The binder covers a patch of an HPr family phosphocarrier protein from Atopobiaceae, formed by two helical stretches and their neighbouring loops. One side presents a histidine and an arginine among small and nonpolar residues. The other presents methionines and an isoleucine, bordered by threonine and glutamine.

Target sequence: MYSETVTVVNPAGLHARPAALLATKANEYGCAVRIKNVTKGGDAKDAKSMIAVMTAQVSLGNEVEVSAEGDAERRAVEALVAFIASGCGE

The binder is a 119-residue nanobody, numbered sequentially along its chain rather than by an antibody scheme, with binding loops CDR1, CDR2 and CDR3.

Starting sequence: QVQLVESGGGLVQAGGSLRLSCAASGSISSILQIGWYRQAPGKQRELVAAILSGGILIYADSVKGRFTISRDNAKNTVYLQMNSLKPGDTAVYYCNLQALGRNGFDDYWGQGTQVTVSS

Predicted starting complex, target first:
């Protein structure tokens, strides 16, 4: 398992659009990928599900932990952290 | 295009109740999220409550047990029942609708309604 944290920069947080783009990006990888709202707490959510990501209630400035387990886990985490840091394509 | 019209804001004493309404009009196809955000002076806008696709309800921790979100699909209206109001709930409350549109995602915001809770 590999994990990193990153701060969300989207003004409305990980709302529907960035959540969907993040899930699409996560689905490029075969390993399990999860996201946890470290700032608010709670369980890690399946990063490959837009709805699950939205339930993490990630707001602007929250820190999230991206974790992956399986083949290419480090590459997946590094790519998703960079994607989140850039605003999830927004 | 979708238009959102909020109503029900106002001045209320601590411990009181208000019910916000948000009427959505226009062509609304695939709703992904509908709900309420709030912004107090000098603070960032924060999620208060939302209904997600599939009927999943989410609430900010600060309002759980006091606020209830509901929806009337026939009227395209979402409600926020706010009970046991505290001065810390003072903010502009915005209705928000996020939908899957023809050319991607559509994100709609109302103009906001002021809620002021006096001690």
């Amino acid at each position: 398992m590999y994990s990193e944290t990153v701060t969300v920069v989207n003004p409305a947080g990980l709302h529907a659009r960035p959540a969907a783009l993040l899930a699409t990006k996560a689905n490029e990888y075969g390993c399990a990928v999860r996201i946890k709202n470290v700032t608010k707490g709670g369980d890690a959510k399946d990063a490959k599900s837009m709805i699950a990501v939205m339930t993490a209630q990630v707001s602007l400035g929250n820190e999230v932990e991206v974790s992956a387990e399986g083949d290419a886990e480090r590459r997946a985490v590094e790519a998703l952290v960079a994607f989140i840091a850039s605003g999830c394509g927004e | 295009q979708v238009q959102l019209v909020e109503s029900g804001g106002g001045l209320v004493q601590a411990g009181g109740s208000l019910r916000l309404s948000c009427a959505a009009s226009g062509s609304i196809s695939s709703i992904l999220q509908i709900g309420w955000y709030r912004q107090a002076p000098g603070k960032q806008r924060e999620l208060v409550a939302a209904i997600l696709s599939g009927g999943i309800l989410i609430y900010a921790d600060s309002v759980k047990g006091r606020f209830t979100i509901s929806r009337d699909n026939a009227k395209n209206t979402v409600y926020l029942q706010m009970n046991s109001l505290k001065p810390g709930d003072t903010a502009v409350y915005y209705c928000n609708l996020q939908a899957l549109g023809r050319n991607g995602f559509d994100d709609y915001w109302g103009q906001g309604t002021q809620v002021t809770v006096s001690s």

All structures and outcomes here are computed predictions, and none comes from an experiment. Each step edits the baseline, the best design so far, which is initially the starting sequence.

## Step 1

Editing phenylalanine 105 to leucine in the binder's CDR3 reduces predicted binding. Neither version has a reliable placement on the target, so contacts cannot explain the difference. The starting design remains the baseline.

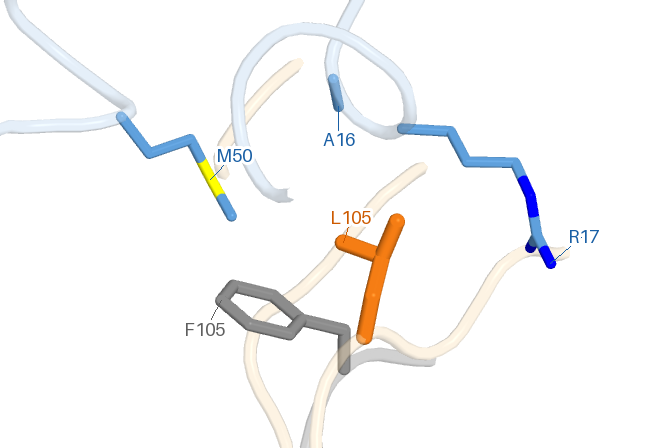
Phenylalanine 105 (gray, old) to leucine (orange, new) near target Ala16, Arg17 and Met50 (blue), with the old binder laid onto the new pose. Each close-up shows one of several predicted models, with close polar atoms joined by dashes; the text goes by what most predictions agree on, which may be fewer bonds.

## Step 2

With glutamine 33 to serine in CDR1 and glutamine 98 to glutamate in CDR3, the design is far more likely to bind, by the model. A well-defined pose emerges. Glu98 lies against target His15 and Ala16, and hydrogen bonds to His15 and the backbone of Ala16 and Arg17. Ser33 only grazes target Ala16 and Met54.

A carboxylate suits the exposed backbone NH groups at the start of a helix, a plausible reason for the gain, although this step does not separate the edits. Both enter the baseline.

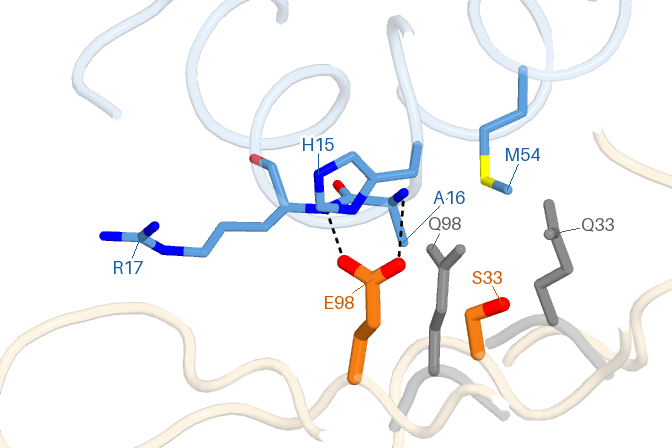
Glutamine 98 to glutamate and glutamine 33 to serine, with target His15, Ala16, Arg17 and Met54.

## Step 3

Isoleucine 56 to lysine and isoleucine 58 to valine in CDR2 accompany phenylalanine 105 to leucine. Predicted binding is greatly reduced, and the pose becomes uncertain. In the baseline, Ile56 rests on target Ile51, Ile58 on Met54 and Thr55, and Phe105 on Arg17, Ala20 and Leu21. Adding a charge and trimming side chains may weaken this largely nonpolar packing.

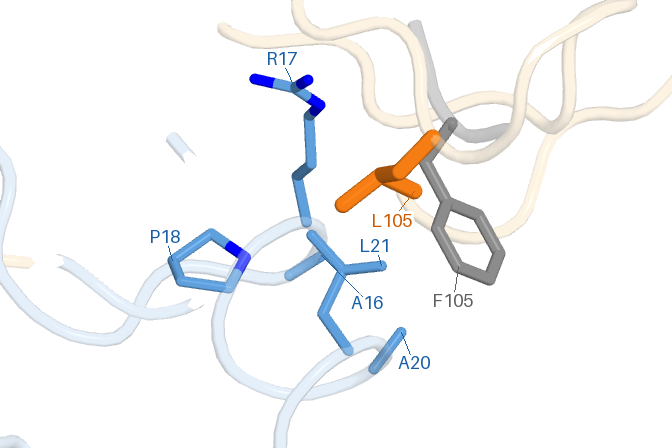
Phenylalanine 105 to leucine near target Arg17, Ala20 and Leu21, with the variant laid onto the baseline pose.

## Step 4

Leucine 32 to phenylalanine in CDR1, serine 33 to glycine and isoleucine 58 to valine together reduce predicted binding sharply. The baseline's Leu32 sits against target Met50, whereas the variant has no dependable placement. A rigid ring may fit poorly there, and glycine may loosen the loop. The baseline stands.

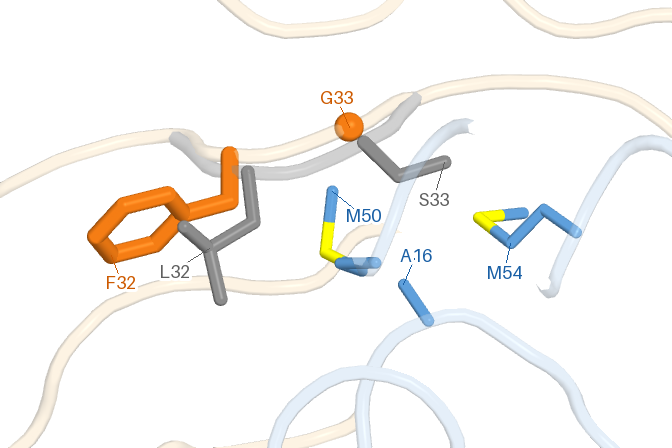
Leucine 32 to phenylalanine and serine 33 to glycine, overlaid on the baseline pose beside target Ala16, Met50 and Met54.

## Step 5

The edits are isoleucine 56 to methionine and phenylalanine 105 to leucine. By the model, this variant is much less likely to bind, and its position is unresolved. Both replacements are hydrophobic, which suggests that nonpolar character alone is not enough against target Ile51, against Ala20 and Leu21, or at both sites.

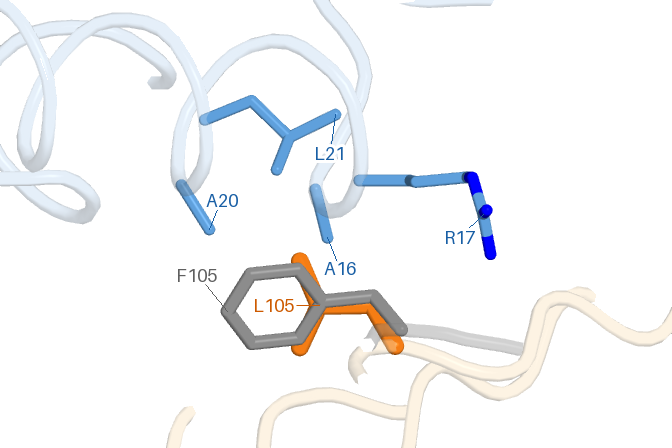
Phenylalanine 105 to leucine beside target Ala16, Arg17, Ala20 and Leu21.

## Step 6

Serine 33 to aspartate, paired with tyrosine 59 to leucine in CDR2, strongly reduces predicted binding. No clear pose remains. Aspartate would bring a charge near the nonpolar target residues Ala16 and Met54. Binder Tyr59 hydrogen bonds to target Gln57 through its backbone, which leucine could also do, so any cost there may be indirect.

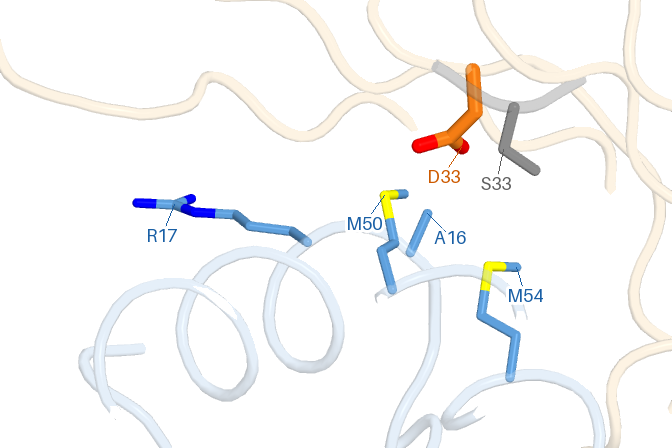
Serine 33 to aspartate, with target Ala16, Arg17, Met50 and Met54.

## Step 7

Isoleucine 56 to valine improves predicted binding. Val56 keeps the contact with target Ile51, and nearby binder Ile58 now also reaches target Gln57. Valine is branched like isoleucine but one carbon smaller, perhaps letting CDR2 settle more closely. The edit is carried forward.

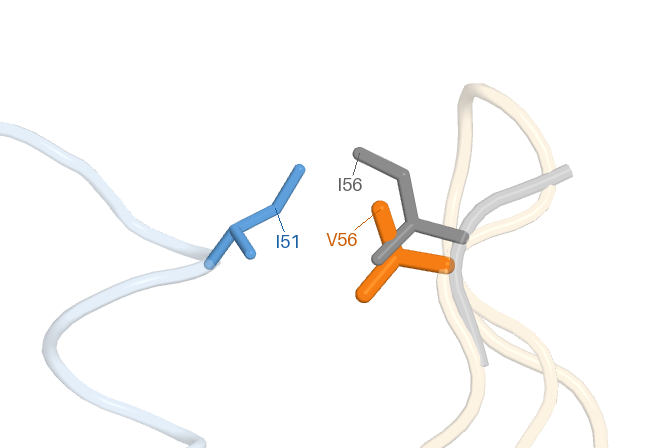
Isoleucine 56 to valine beside target Ile51.

## Step 8

After leucine 32 to isoleucine, serine 33 to proline and isoleucine 58 to leucine, predicted binding is much reduced. The model cannot place the variant reliably. Altered branching could disturb the fit of Leu32 on target Met50, or of Ile58 on Met54, Thr55 and Gln57, while proline constrains the backbone. None is kept.

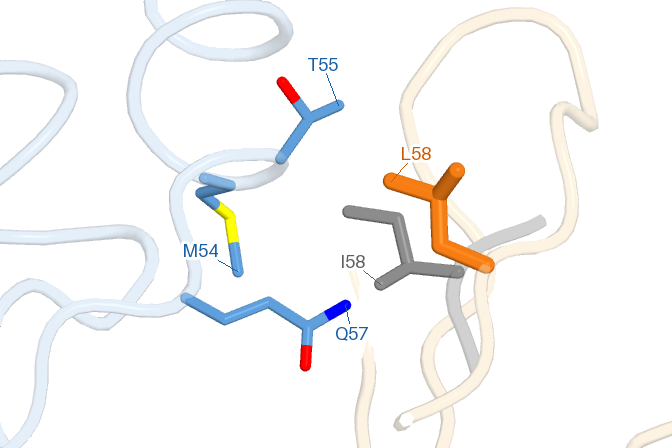
Isoleucine 58 to leucine, superimposed on the baseline pose with target Met54, Thr55 and Gln57.

## Step 9

Isoleucine 34 to valine in CDR1, serine 53 to isoleucine in CDR2 and alanine 99 to glycine in CDR3 make the design more likely to bind, by the model. Where Ser53 only brushes target Met50 and Ile51, Ile53 packs against Ile51. Positions 34 and 99 have no consistent target contact before or after. Added hydrophobic packing is a plausible explanation, but the other edits could affect loop shape. All three join the baseline.

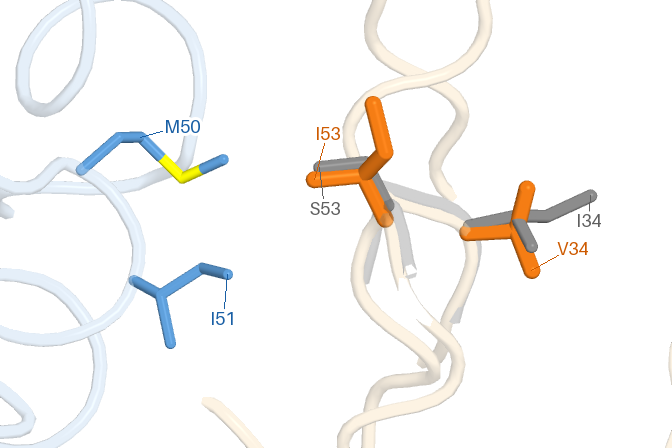
Serine 53 to isoleucine and isoleucine 34 to valine, with target Met50 and Ile51.

## Step 10

Glutamate 98 to leucine reduces predicted binding by a large margin. Leu98 touches target Ala16 and Arg17 but cannot supply glutamate's hydrogen bonds. Binder Asp107 gains a hydrogen bond to target His15, yet Leu32 leaves target Met50, and Leu47 and Ile58 leave target Gln57. This isolated edit supports a role for Glu98 as a polar anchor that positions the wider interface.

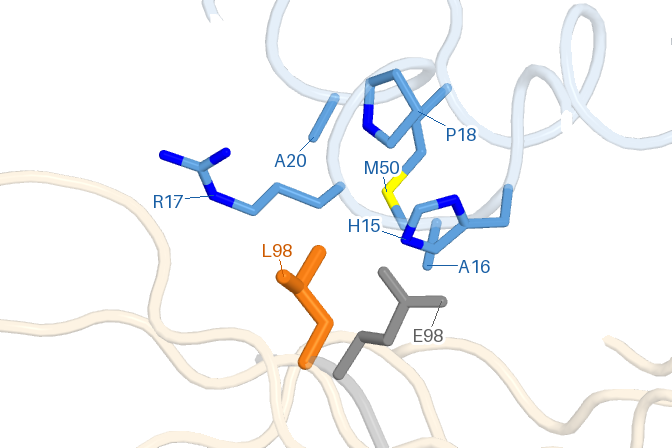
Glutamate 98 to leucine among target His15, Ala16, Arg17 and Pro18.

## Step 11

This step combines serine 33 to threonine, glutamate 98 to threonine and, also in CDR3, aspartate 106 to tryptophan. Predicted binding is reduced. Thr98 contacts target Ala16 and Arg17 without the former hydrogen bonds, Thr33 packs against Ala16 and Met50, and residue 106 still only skims Arg17.

Binder Leu32 loses target Met50, and Leu52 loses Met54. In the framework, Leu47 shifts from target Gln57 to Met54, Gln44 meets Ser59, and Tyr37 hydrogen bonds to the Ala16 backbone. These gains may soften the loss, but the baseline stays.

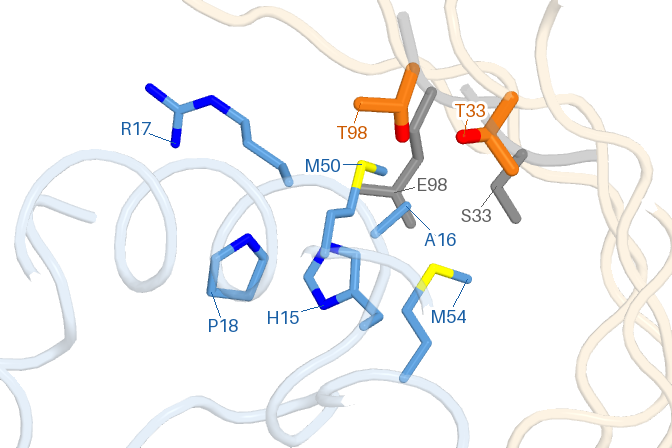
Glutamate 98 to threonine and serine 33 to threonine, with target His15, Ala16, Arg17 and Met50.

## Step 12

Leucine 32 to tyrosine and serine 33 to leucine leave the design far less likely to bind, by the model. It has no settled pose. Both edits add bulk where CDR1 faces target Ala16, Met50 and Met54, so crowding is a possible cause.

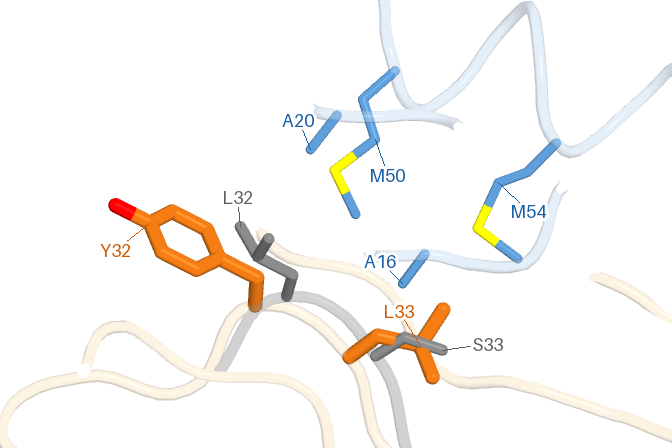
Leucine 32 to tyrosine and serine 33 to leucine near target Ala16, Met50 and Met54.

## Step 13

With serine 33 to tyrosine alone, predicted binding is sharply reduced. The ring packs against target Ala16 and Met54, binder Glu98 gains a salt bridge to target Arg17, and Asp107 hydrogen bonds to His15. However, binder Ile58 loses target Thr55 and Gln57, and Leu47 also loses Gln57. The large side chain appears to gain local contact at the expense of the fit elsewhere. Ser33 stays.

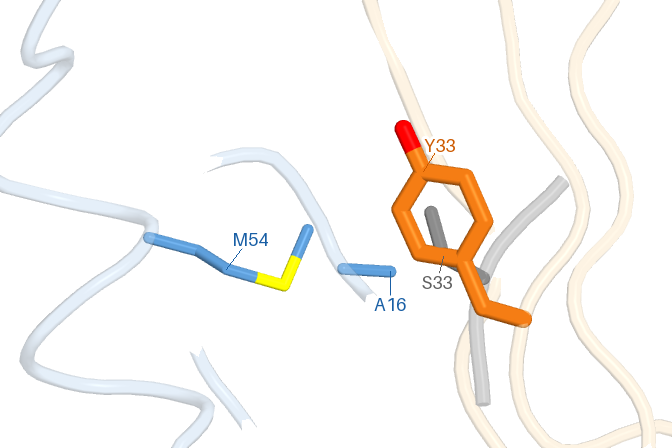
Serine 33 to tyrosine beside target Ala16 and Met54.

## Step 14

Two CDR3 edits, phenylalanine 105 to leucine and aspartate 107 to glutamine, greatly reduce predicted binding. In the baseline, Asp107 lies against target His15 and Arg17, close to the similarly charged Glu90. The variant lacks a trustworthy pose, so any relief of that repulsion seems outweighed by losing the ring, the aspartate's fit, or both.

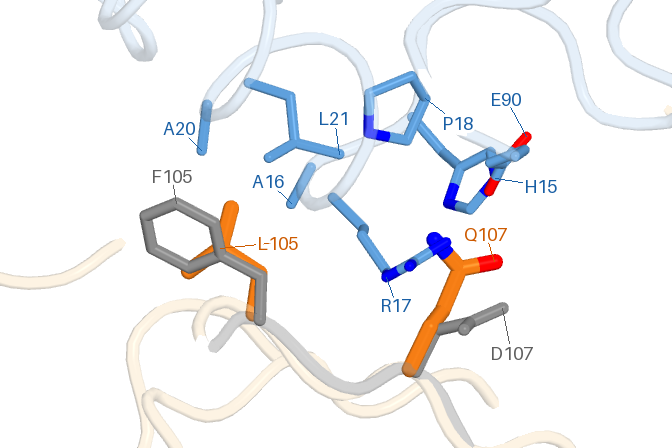
Phenylalanine 105 to leucine and aspartate 107 to glutamine, laid onto the baseline pose near target His15, Arg17, Leu21 and Glu90.

## Step 15

Valine 56 to leucine, glutamate 98 to aspartate and phenylalanine 105 to alanine give a design that the model finds much less likely to bind. Asp98 preserves glutamate's hydrogen bonds, and Asp107 gains a salt bridge to target Arg17. But Ala105 hardly reaches Arg17, Leu56 only grazes target Ile51 and Thr55, and Ile58 loses Thr55 and Gln57. Polar anchoring apparently cannot make up for the lost packing.

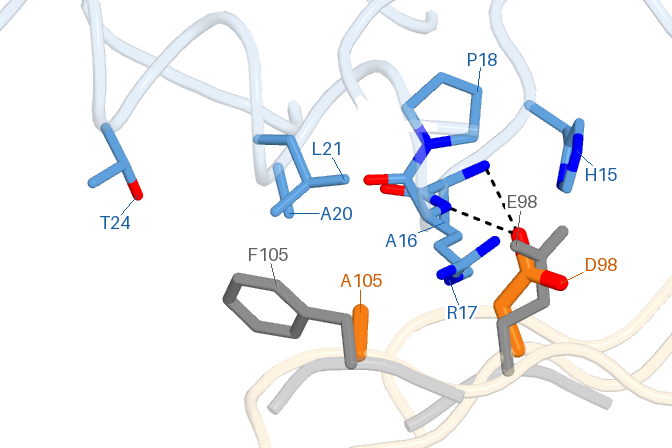
Glutamate 98 to aspartate and phenylalanine 105 to alanine, with target His15, Arg17, Ala20 and Leu21.

## Step 16

Serine 33 to isoleucine is tried with valine 56 to tyrosine. Predicted binding is heavily reduced, and the placement is uncertain. The larger side chains may not fit where Ser33 approaches target Ala16 and Met54 and where Val56 meets Ile51.

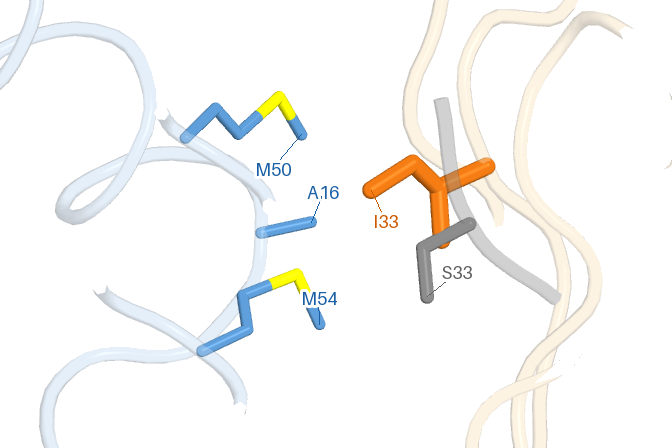
Serine 33 to isoleucine near target Ala16, Met50 and Met54.

## Step 17

Tyrosine 59 to methionine, phenylalanine 105 to tryptophan and aspartate 107 to asparagine make binding far less likely, by the model. No reliable pose shows why. Tryptophan may be too large for the site on target Arg17, Ala20 and Leu21, and asparagine removes a negative charge beside Arg17.

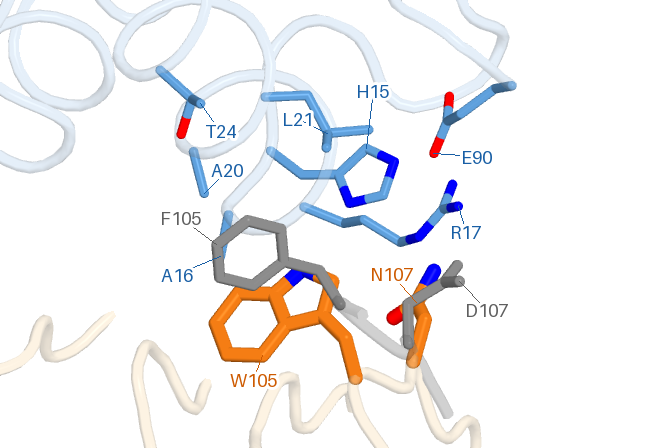
Phenylalanine 105 to tryptophan and aspartate 107 to asparagine, with target His15, Arg17, Leu21 and Glu90.

## Step 18

Pairing leucine 32 to methionine with phenylalanine 105 to leucine strongly reduces predicted binding and leaves the pose undefined. The edits alter the side chains facing target Met50 and the helix bearing Ala20 and Leu21. Both remain nonpolar, again suggesting that shape matters.

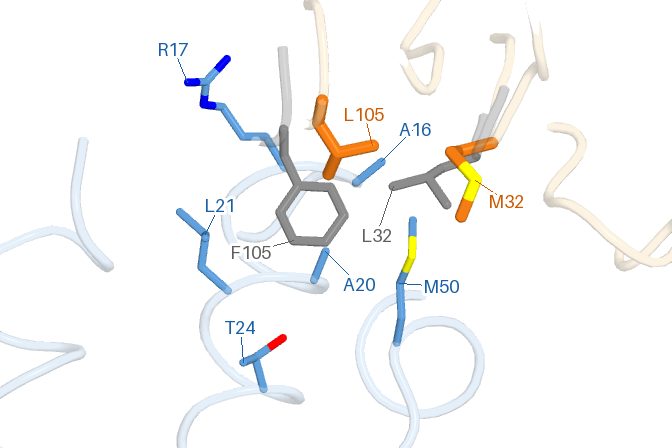
Phenylalanine 105 to leucine and leucine 32 to methionine, with target Arg17, Ala20, Leu21 and Met50.

## Step 19

The edits are leucine 52 to serine in CDR2, glutamate 98 to glycine and aspartate 107 to glutamate. Predicted binding is greatly reduced. Gly98 scarcely touches target Ala16. Glu107 takes over hydrogen bonds to His15 and the Ala16 backbone, though not the Arg17 backbone, and remains near target Glu90. Ser52 keeps target Ile51 but loses Met54, and binder Leu47 loses Gln57. The relocated carboxylate seems insufficient to offset these losses.

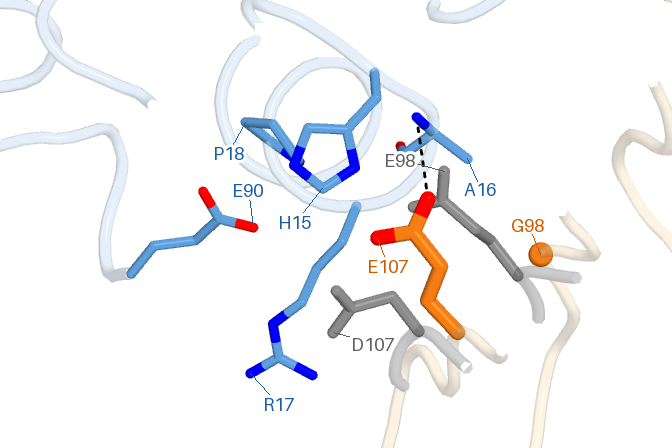
Aspartate 107 to glutamate and glutamate 98 to glycine, with target His15, Ala16, Arg17 and Glu90.

## Final design and target preferences

The best design is the baseline from step 9, with a confidently modelled interface and predicted binding far above the start. It carries Ser33, Val34, Ile53, Val56, Glu98 and Gly99.

Final sequence: QVQLVESGGGLVQAGGSLRLSCAASGSISSILSVGWYRQAPGKQRELVAAILIGGVLIYADSVKGRFTISRDNAKNTVYLQMNSLKPGDTAVYYCNLEGLGRNGFDDYWGQGTQVTVSS

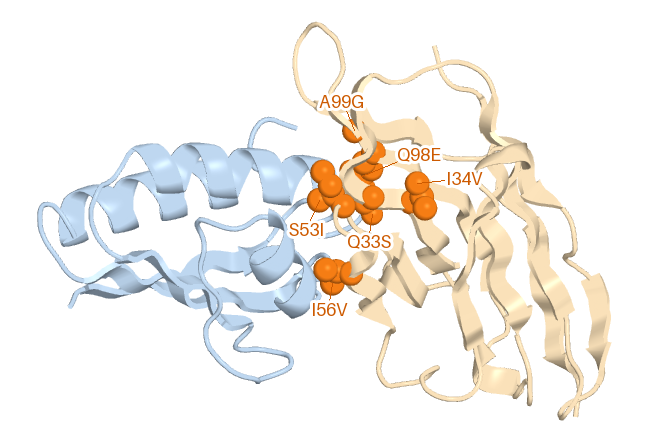
The final complex, with the target pale blue, the binder pale orange and side chains that differ from the start as orange spheres.

The predictions favor a carboxylate at binder position 98, hydrogen bonding to target His15 and the backbone of Ala16 and Arg17. Glutamate is the supported choice, as aspartate makes the same bonds but appears only in a poorer combination. Around it, Phe105 covers target Arg17, Ala20 and Leu21, while Asp107 and framework Tyr37 and Trp109 lie against His15.

On the other helix, they favor branched nonpolar side chains: binder Leu32 on target Met50, Leu52, Ile53 and Val56 around Ile51, and Ile58 across Met54, Thr55 and the adjoining Gln57. The backbone of binder Tyr59 adds a hydrogen bond to Gln57. Position 33 fares best with a small serine.

They disfavor removing the carboxylate at 98, adding bulk at 33 and replacing Phe105, although much of this evidence comes from combined edits. In the model, new local contacts do not pay off when they come with lost packing elsewhere on this surface.